A tyrosine at the end of a helix is the landmark of this site, standing between a stripe of hydrophobic side chains and a small sheet. It belongs to our target, a response regulator transcription factor from the Terrabacteria group.

The target sequence: MGADEYLTKPCRKDRLLARVSNILKRYEGRTNLIEGPDFLLDQQTYTLYIHNTSVVLPKNQGKLLVALLSGGDALVTTEQLCIALWGTTEYIDENALQVNLTRLKKTMSGLEMKQRIVAVRGMGYRLETGVAP

Our starting point, a helical minibinder of 85 residues: SDYDMIEPAMKRVLGNFADYVESLHSKGLLSKKVAEKVRKETYAAIDKSLDRVFAKLPGMARPIRKLFKMPFKMLVDDFLAEMLQ

This is the structural model for those sequences.
Amino acid sequence: MGADEYLTKPCRKDRLLARVSNILKRYEGRTNLIEGPDFLLDQQTYTLYIHNTSVVLPKNQGKLLVALLSGGDALVTTEQLCIALWGTTEYIDENALQVNLTRLKKTMSGLEMKQRIVAVRGMGYRLETGVAP
Amino acid sequence: SDYDMIEPAMKRVLGNFADYVESLHSKGLLSKKVAEKVRKETYAAIDKSLDRVFAKLPGMARPIRKLFKMPFKMLVDDFLAEMLQ
Repeated sequence: MGADEYLTKPCRKDRLLARVSNILKRYEGRTNLIEGPDFLLDQQTYTLYIHNTSVVLPKNQGKLLVALLSGGDALVTTEQLCIALWGTTEYIDENALQVNLTRLKKTMSGLEMKQRIVAVRGMGYRLETGVAP
Repeated sequence: SDYDMIEPAMKRVLGNFADYVESLHSKGLLSKKVAEKVRKETYAAIDKSLDRVFAKLPGMARPIRKLFKMPFKMLVDDFLAEMLQ
């Protein structure tokens, strides 16, 4: 029978490695939420929770915001942003990234988010928290 | 958000760990003292491997990265406890 081809018992190693996969499945549920200074972002739905309201971001705006947040207060290069949006740098229209950044900037401003996108000339972009205590 | 890099990294580290511990055990060389040394070395390997992967994951939130390490370290502890019985 076909099932008899797998008569060997799972060893302790195989059980250990299966538990790695199970941990990651549980963590996918826990890591769907990204915390910002004044918001939560759901990475699966691109739902942004700010104050007592929520907004579902367009997919590209969600991808950009996730990529920018992964850098914290550090630079995220133009190449990294293109990879986040399209998985490559090779097929990028010259203005496509700028259009998406402009749209995200308008959304962030309209929601009065504490962070804003700051360009780093010739290199990329970073998030800056603009609220002085 | 995508953990495609974490799974193979942890399977490699923990697979090598399991192979090594099973080899020591089959040779009668797995004592509590040796197991403690292997645990420390494996913990360090987990730290290094995950920190390298986290540096390359633009979608992963920084505040939760530390939480990812503890369950893998507990797997090491569980495996060693089982082998020492």

Every structure here, and every gain, loss or tie, is an estimate from computation, with nothing measured. The binder begins with helices 1 and 3 lying along the target helix that runs from Arg12 to that tyrosine, Tyr27. Each step makes replacements in the running best binder, initially this one.

We begin with p.Gly15Trp and p.Phe79Glu, and the design ranks worse. No reliable pose emerges. Binder Phe79 had rested on target Arg12 and Leu16, and glutamate may be a poor cover for that leucine, though the bulky tryptophan could also be responsible.

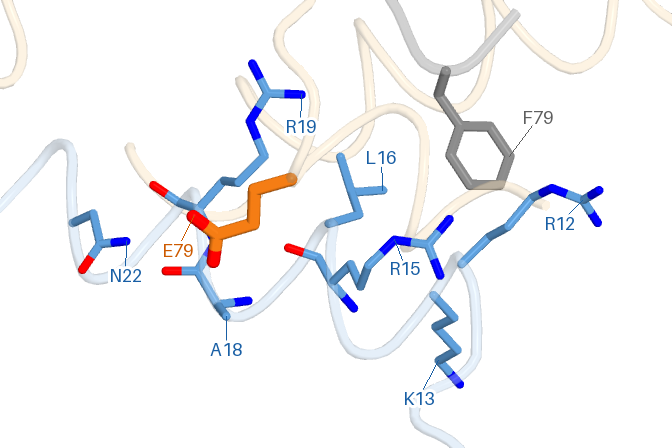
The p.Phe79Glu variant laid onto the earlier pose near target Arg12 and Leu16, with the old side chain gray, the new one orange and target residues blue. Here and below, any dashes link polar atoms that lie close in one sampled model; the text counts only contacts that most of the models share.

Next come p.Leu14Met, p.Ala61Val and p.Phe68Gly, which the calculation disfavors. Again the placement is uncertain. Glycine removes the ring that lay against target Tyr27, a plausible cost that we cannot separate from the other changes.

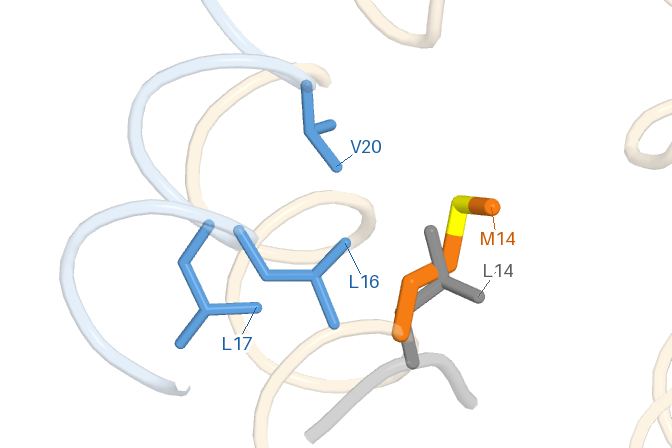
The p.Leu14Met variant laid onto the earlier pose, beside target Leu16, Leu17 and Val20.

With p.Leu14Ile and p.Ala61Met, the ranking hardly moves. The pose shifts, and isoleucine reaches target Leu17 and Val20 as well as Leu16, while binder position 61 still has no lasting contact. Touching more residues brings no evident gain, so we keep the original.

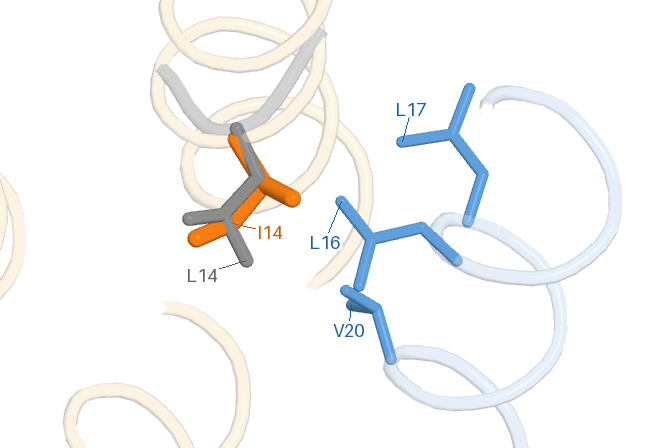
Here p.Leu14Ile appears by target Leu16, Leu17 and Val20, with the old binder laid onto the new pose.

The combination of p.Leu57Lys, p.Met60Trp and p.Phe68Tyr also scores about level. In a shifted pose, the tyrosine meets target Leu24 as well as Tyr27. The two loop positions contribute little, with tryptophan only grazing target Glu35.

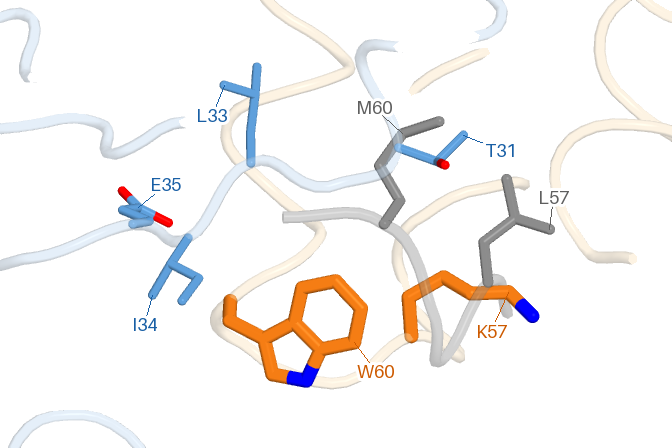
The replacements p.Met60Trp and p.Leu57Lys with target Leu33 and Glu35, the old binder laid onto the new pose.

Now take p.Tyr3Arg and p.Phe68Leu: the modelled interface improves. Arginine gives up the old ring's contact with target Tyr27 but forms a salt bridge to Glu28, and leucine lies against target Leu24 and Tyr27. Elsewhere, binder Lys66 pairs with target Glu35. Better charge matching may outweigh what is lost around Tyr27, and both replacements enter the running best.

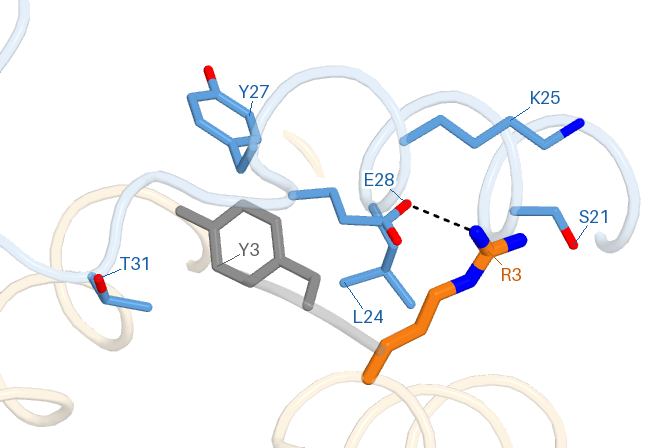
A view of p.Tyr3Arg among target Leu24, Tyr27 and Glu28.

The set p.Arg3Glu, p.Phe17Glu and p.Pro63Asp is inferior by the score. All three positions lose hold of the target, and the bridge from binder Lys66 disappears. Repulsion is a reasonable inference, since acids now replace the partners of target Glu28 and Glu35. Target Leu16 also loses an aromatic neighbor.

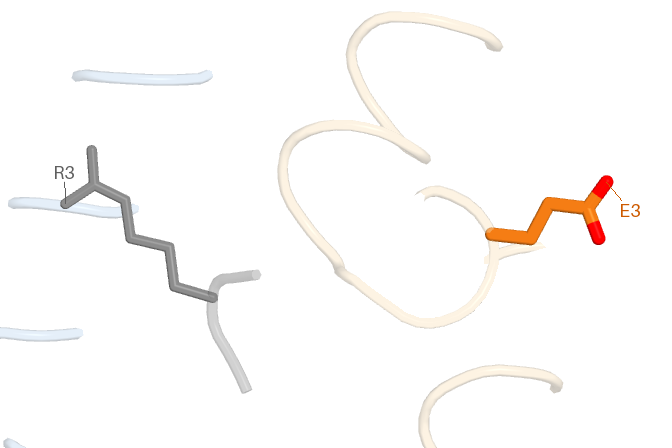
The replacement p.Arg3Glu, with the old binder laid onto the new pose and no target residue near enough to draw.

Trying p.Pro63Ala with p.Phe72Met leaves the ranking essentially unchanged. Methionine covers the same target residues as phenylalanine, Val20, Ile23 and Leu24, suggesting that this patch needs hydrophobic bulk more than a ring. Alanine stays against target Glu35 but falls short of Leu33.

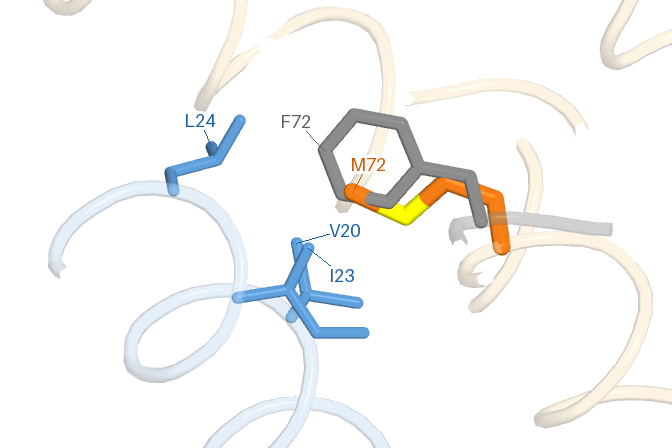
Position 72 in p.Phe72Met, facing target Val20, Ile23 and Leu24.

For p.Arg3Phe and p.Asp19Ala, the calculation has no real preference. Salt bridges to target Glu28 and Lys13 vanish, while phenylalanine lies across target Leu24, Tyr27 and Glu28. Packing may compensate for the lost charge pairs, but the running best stays as it is.

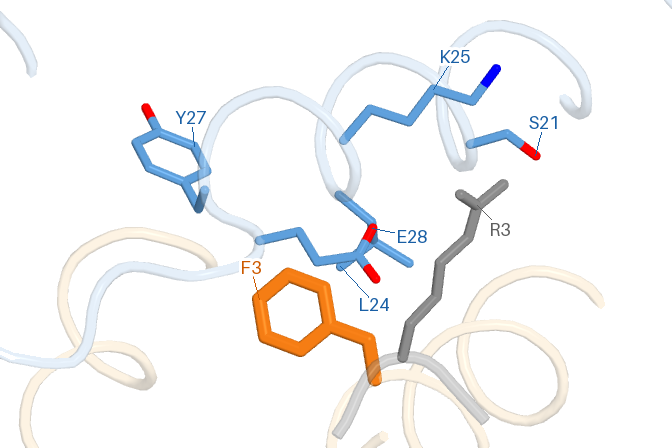
The replacement p.Arg3Phe alongside target Leu24, Tyr27 and Glu28.

Together, p.Glu7Asn and p.Lys66Met are predicted to weaken binding. The shorter asparagine misses the hydrogen bond to target Ser21, and uncharged methionine cannot maintain the bridge to target Glu35. Either loss could matter.

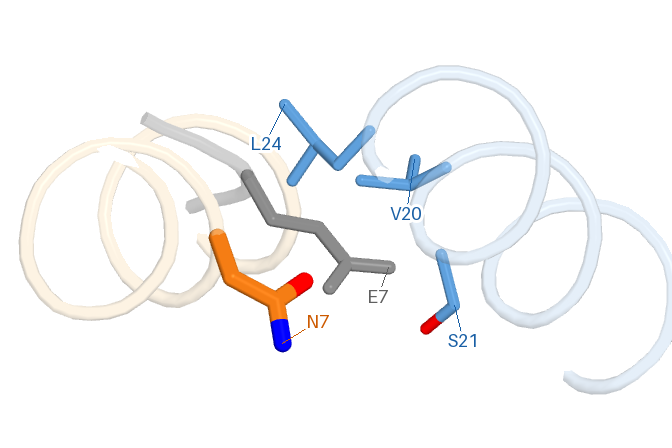
A close-up of p.Glu7Asn near target Ser21 and Leu24.

We turn to p.Lys32Glu, p.Ile64Lys and p.Pro71Leu, and the design ranks better. Lysine at 64 hydrogen-bonds to the backbone of target Tyr27 and Gly29, plausibly because a helix end offers free carbonyls. Leucine extends proline's contact with target Ile23 to Tyr27 and Tyr49, and may also suit the binder's helix better. Binder Arg62 gains a bridge to target Glu35, while position 32 stays off the interface. All three replacements carry forward.

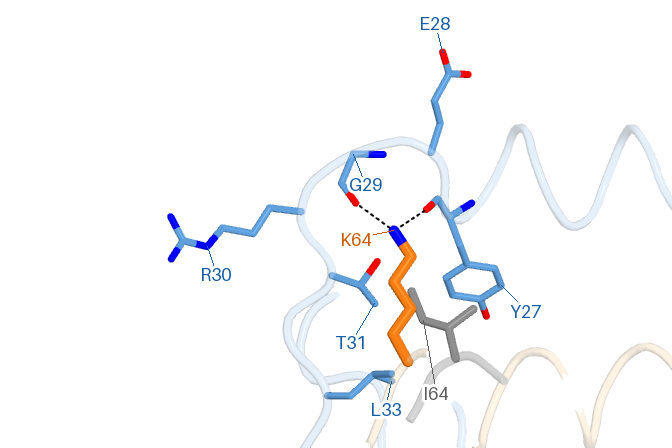
The replacement p.Ile64Lys beside target Tyr27, Gly29 and Arg30.

With p.Phe72Glu and p.Leu75Ala, the modelled interface deteriorates sharply. We no longer get a trustworthy pose. The original pair covered target Leu16, Val20, Ile23 and Leu24, so introducing a charge while removing bulk probably disrupts the hydrophobic center.

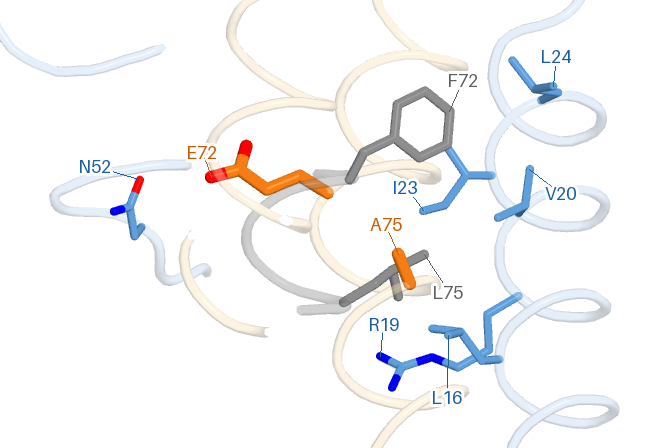
The p.Leu75Ala and p.Phe72Glu variant laid onto the earlier pose, by target Leu16, Val20, Ile23 and Leu24.

The calculation then assesses p.Arg3Lys, p.Glu7Arg and p.Arg62Tyr, and disfavors them. Lysine preserves the bridge to target Glu28, but arginine at 7 loses the bond to target Ser21, and tyrosine merely brushes Glu35. Binder Lys11 and Lys64 lose their hydrogen bonds too. As with the asparagine and methionine earlier, a setback accompanies lost links to target Ser21 and Glu35.

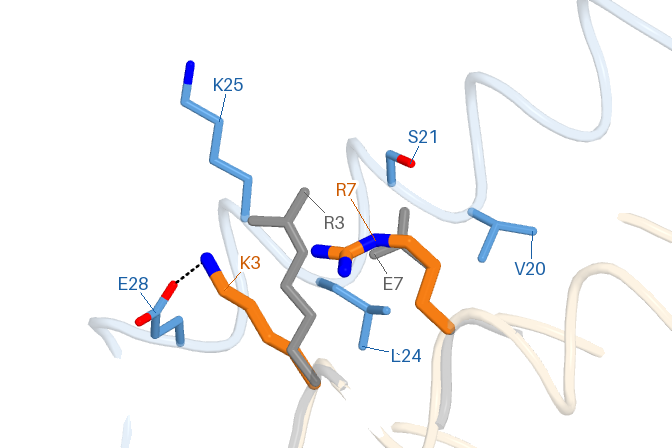
The replacements p.Arg3Lys and p.Glu7Arg near target Ser21, Leu24 and Glu28.

Introducing p.Lys11Leu, p.Asp19Glu and p.Met83Tyr gives roughly a tie. Leucine keeps the packing on target Leu17 and Val20 without lysine's bond to Ser21, which therefore looks dispensable. Glutamate still pairs with target Lys13, and tyrosine still meets Arg12. None is retained.

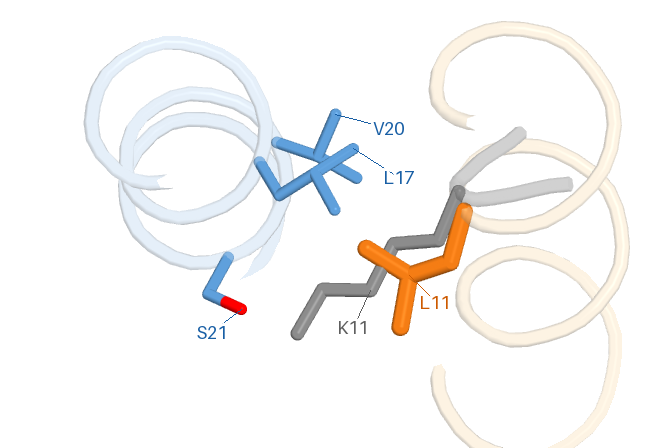
A view of p.Lys11Leu with target Leu17, Val20 and Ser21.

Next, p.Arg3Tyr, p.Lys66Arg and p.Asp77Asn prove far superior by the score. The restored tyrosine trades a salt bridge for broader packing and a hydrogen bond to the backbone of target Tyr27. Arginine keeps the bridge to target Glu35, while its larger head group allows contact with Leu40 and a bond to the Gly36 backbone. Asparagine, able to donate hydrogen bonds where aspartate cannot, engages the backbone of target Asn52, and binder Tyr43 and Lys73 also settle against that residue. The credit belongs to the set, which becomes the running best.

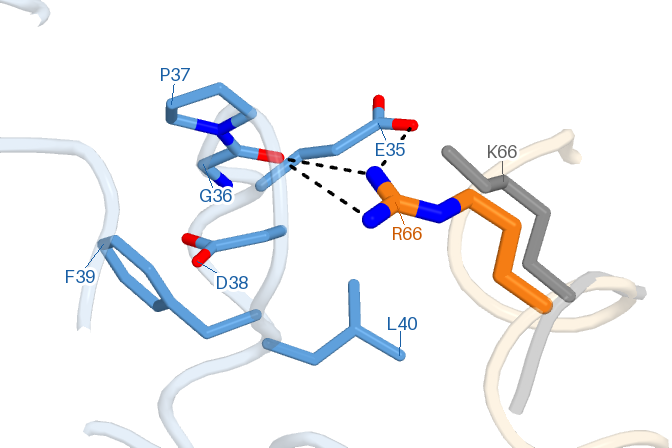
The replacement p.Lys66Arg next to target Glu35, Gly36 and Leu40.

The step with p.Asn16Asp, p.Arg66Lys and p.Asn77Asp ranks much worse. Lysine holds target Glu35 but loses Gly36 and Leu40, and aspartate scarcely reaches target Asn52. Binder position 16 has no stable contact either way. Since Tyr3 remains, it seems insufficient to sustain the previous gain alone.

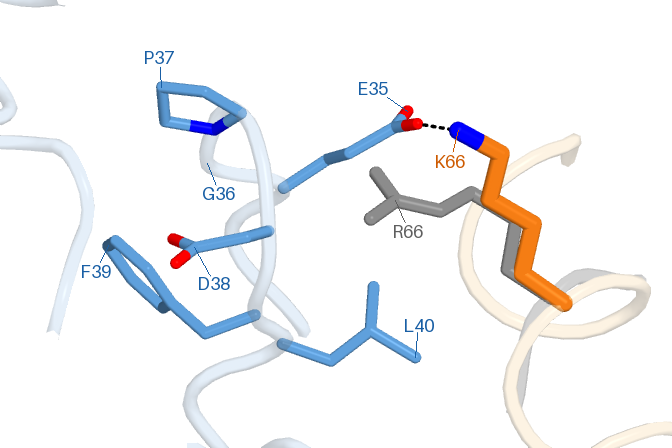
Here p.Arg66Lys is shown with target Glu35, Gly36 and Leu40.

With p.Ser31Asn, p.Lys64Met and p.Arg66Lys, predicted binding weakens. Lysine at 66 again loses target Gly36 and Leu40, methionine exchanges the backbone bond to target Tyr27 for packing on Arg30, and position 31 stays clear of the target. Binder Asn77 is kept and the decline is smaller, which hints at its value, although the other replacements differ too.

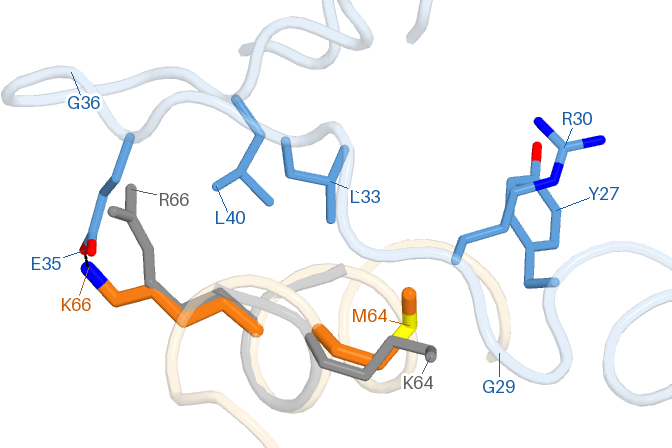
The replacements p.Arg66Lys and p.Lys64Met around target Tyr27, Arg30, Glu35 and Gly36.

The overall best is thus the design from the step that installed Arg66 and Asn77. It ranks far above the start and has a confidently predicted interface. Its net changes are p.Lys32Glu, p.Ile64Lys, p.Lys66Arg, p.Phe68Leu, p.Pro71Leu and p.Asp77Asn.

Its sequence: SDYDMIEPAMKRVLGNFADYVESLHSKGLLSEKVAEKVRKETYAAIDKSLDRVFAKLPGMARPKRRLLKMLFKMLVNDFLAEMLQ

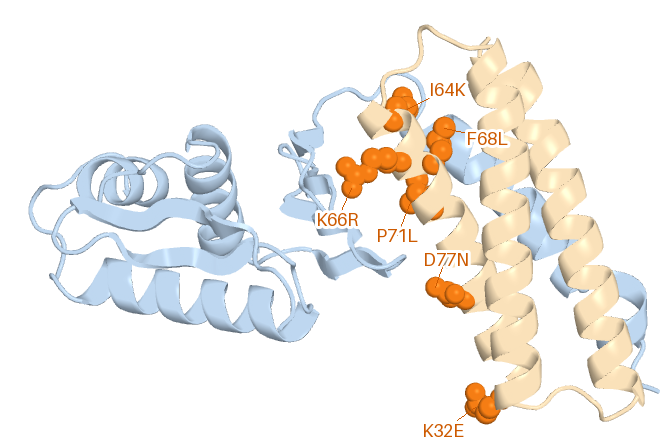
The whole final complex, with the target pale blue, the binder pale orange and side chains that differ from the start as orange spheres.

So what does this target want? The predictions favor a hydrophobic center, with binder Leu14, Phe17, Phe72, Leu75 and Phe79 covering the stripe from target Leu16 to Leu24, and binder Leu67 and Leu71 against target Tyr27 and Tyr49. Similar side chains, such as isoleucine at 14 or methionine at 72, appear tolerated.

Around that center, they favor positive charge facing target Glu35, from binder Arg62 and Arg66, and glutamate at 7 for target Ser21. They also favor donors that reach the target's backbone: binder Tyr3, Lys64, Arg66 and Asn77. Because replacements came in groups, these individual roles remain inferences. The changes to avoid, by these predictions, are putting acids or tiny residues in the hydrophobic center, setting acids opposite target Glu28 and Glu35, and giving up those backbone hydrogen bonds, even through a swap as mild as arginine to lysine at 66.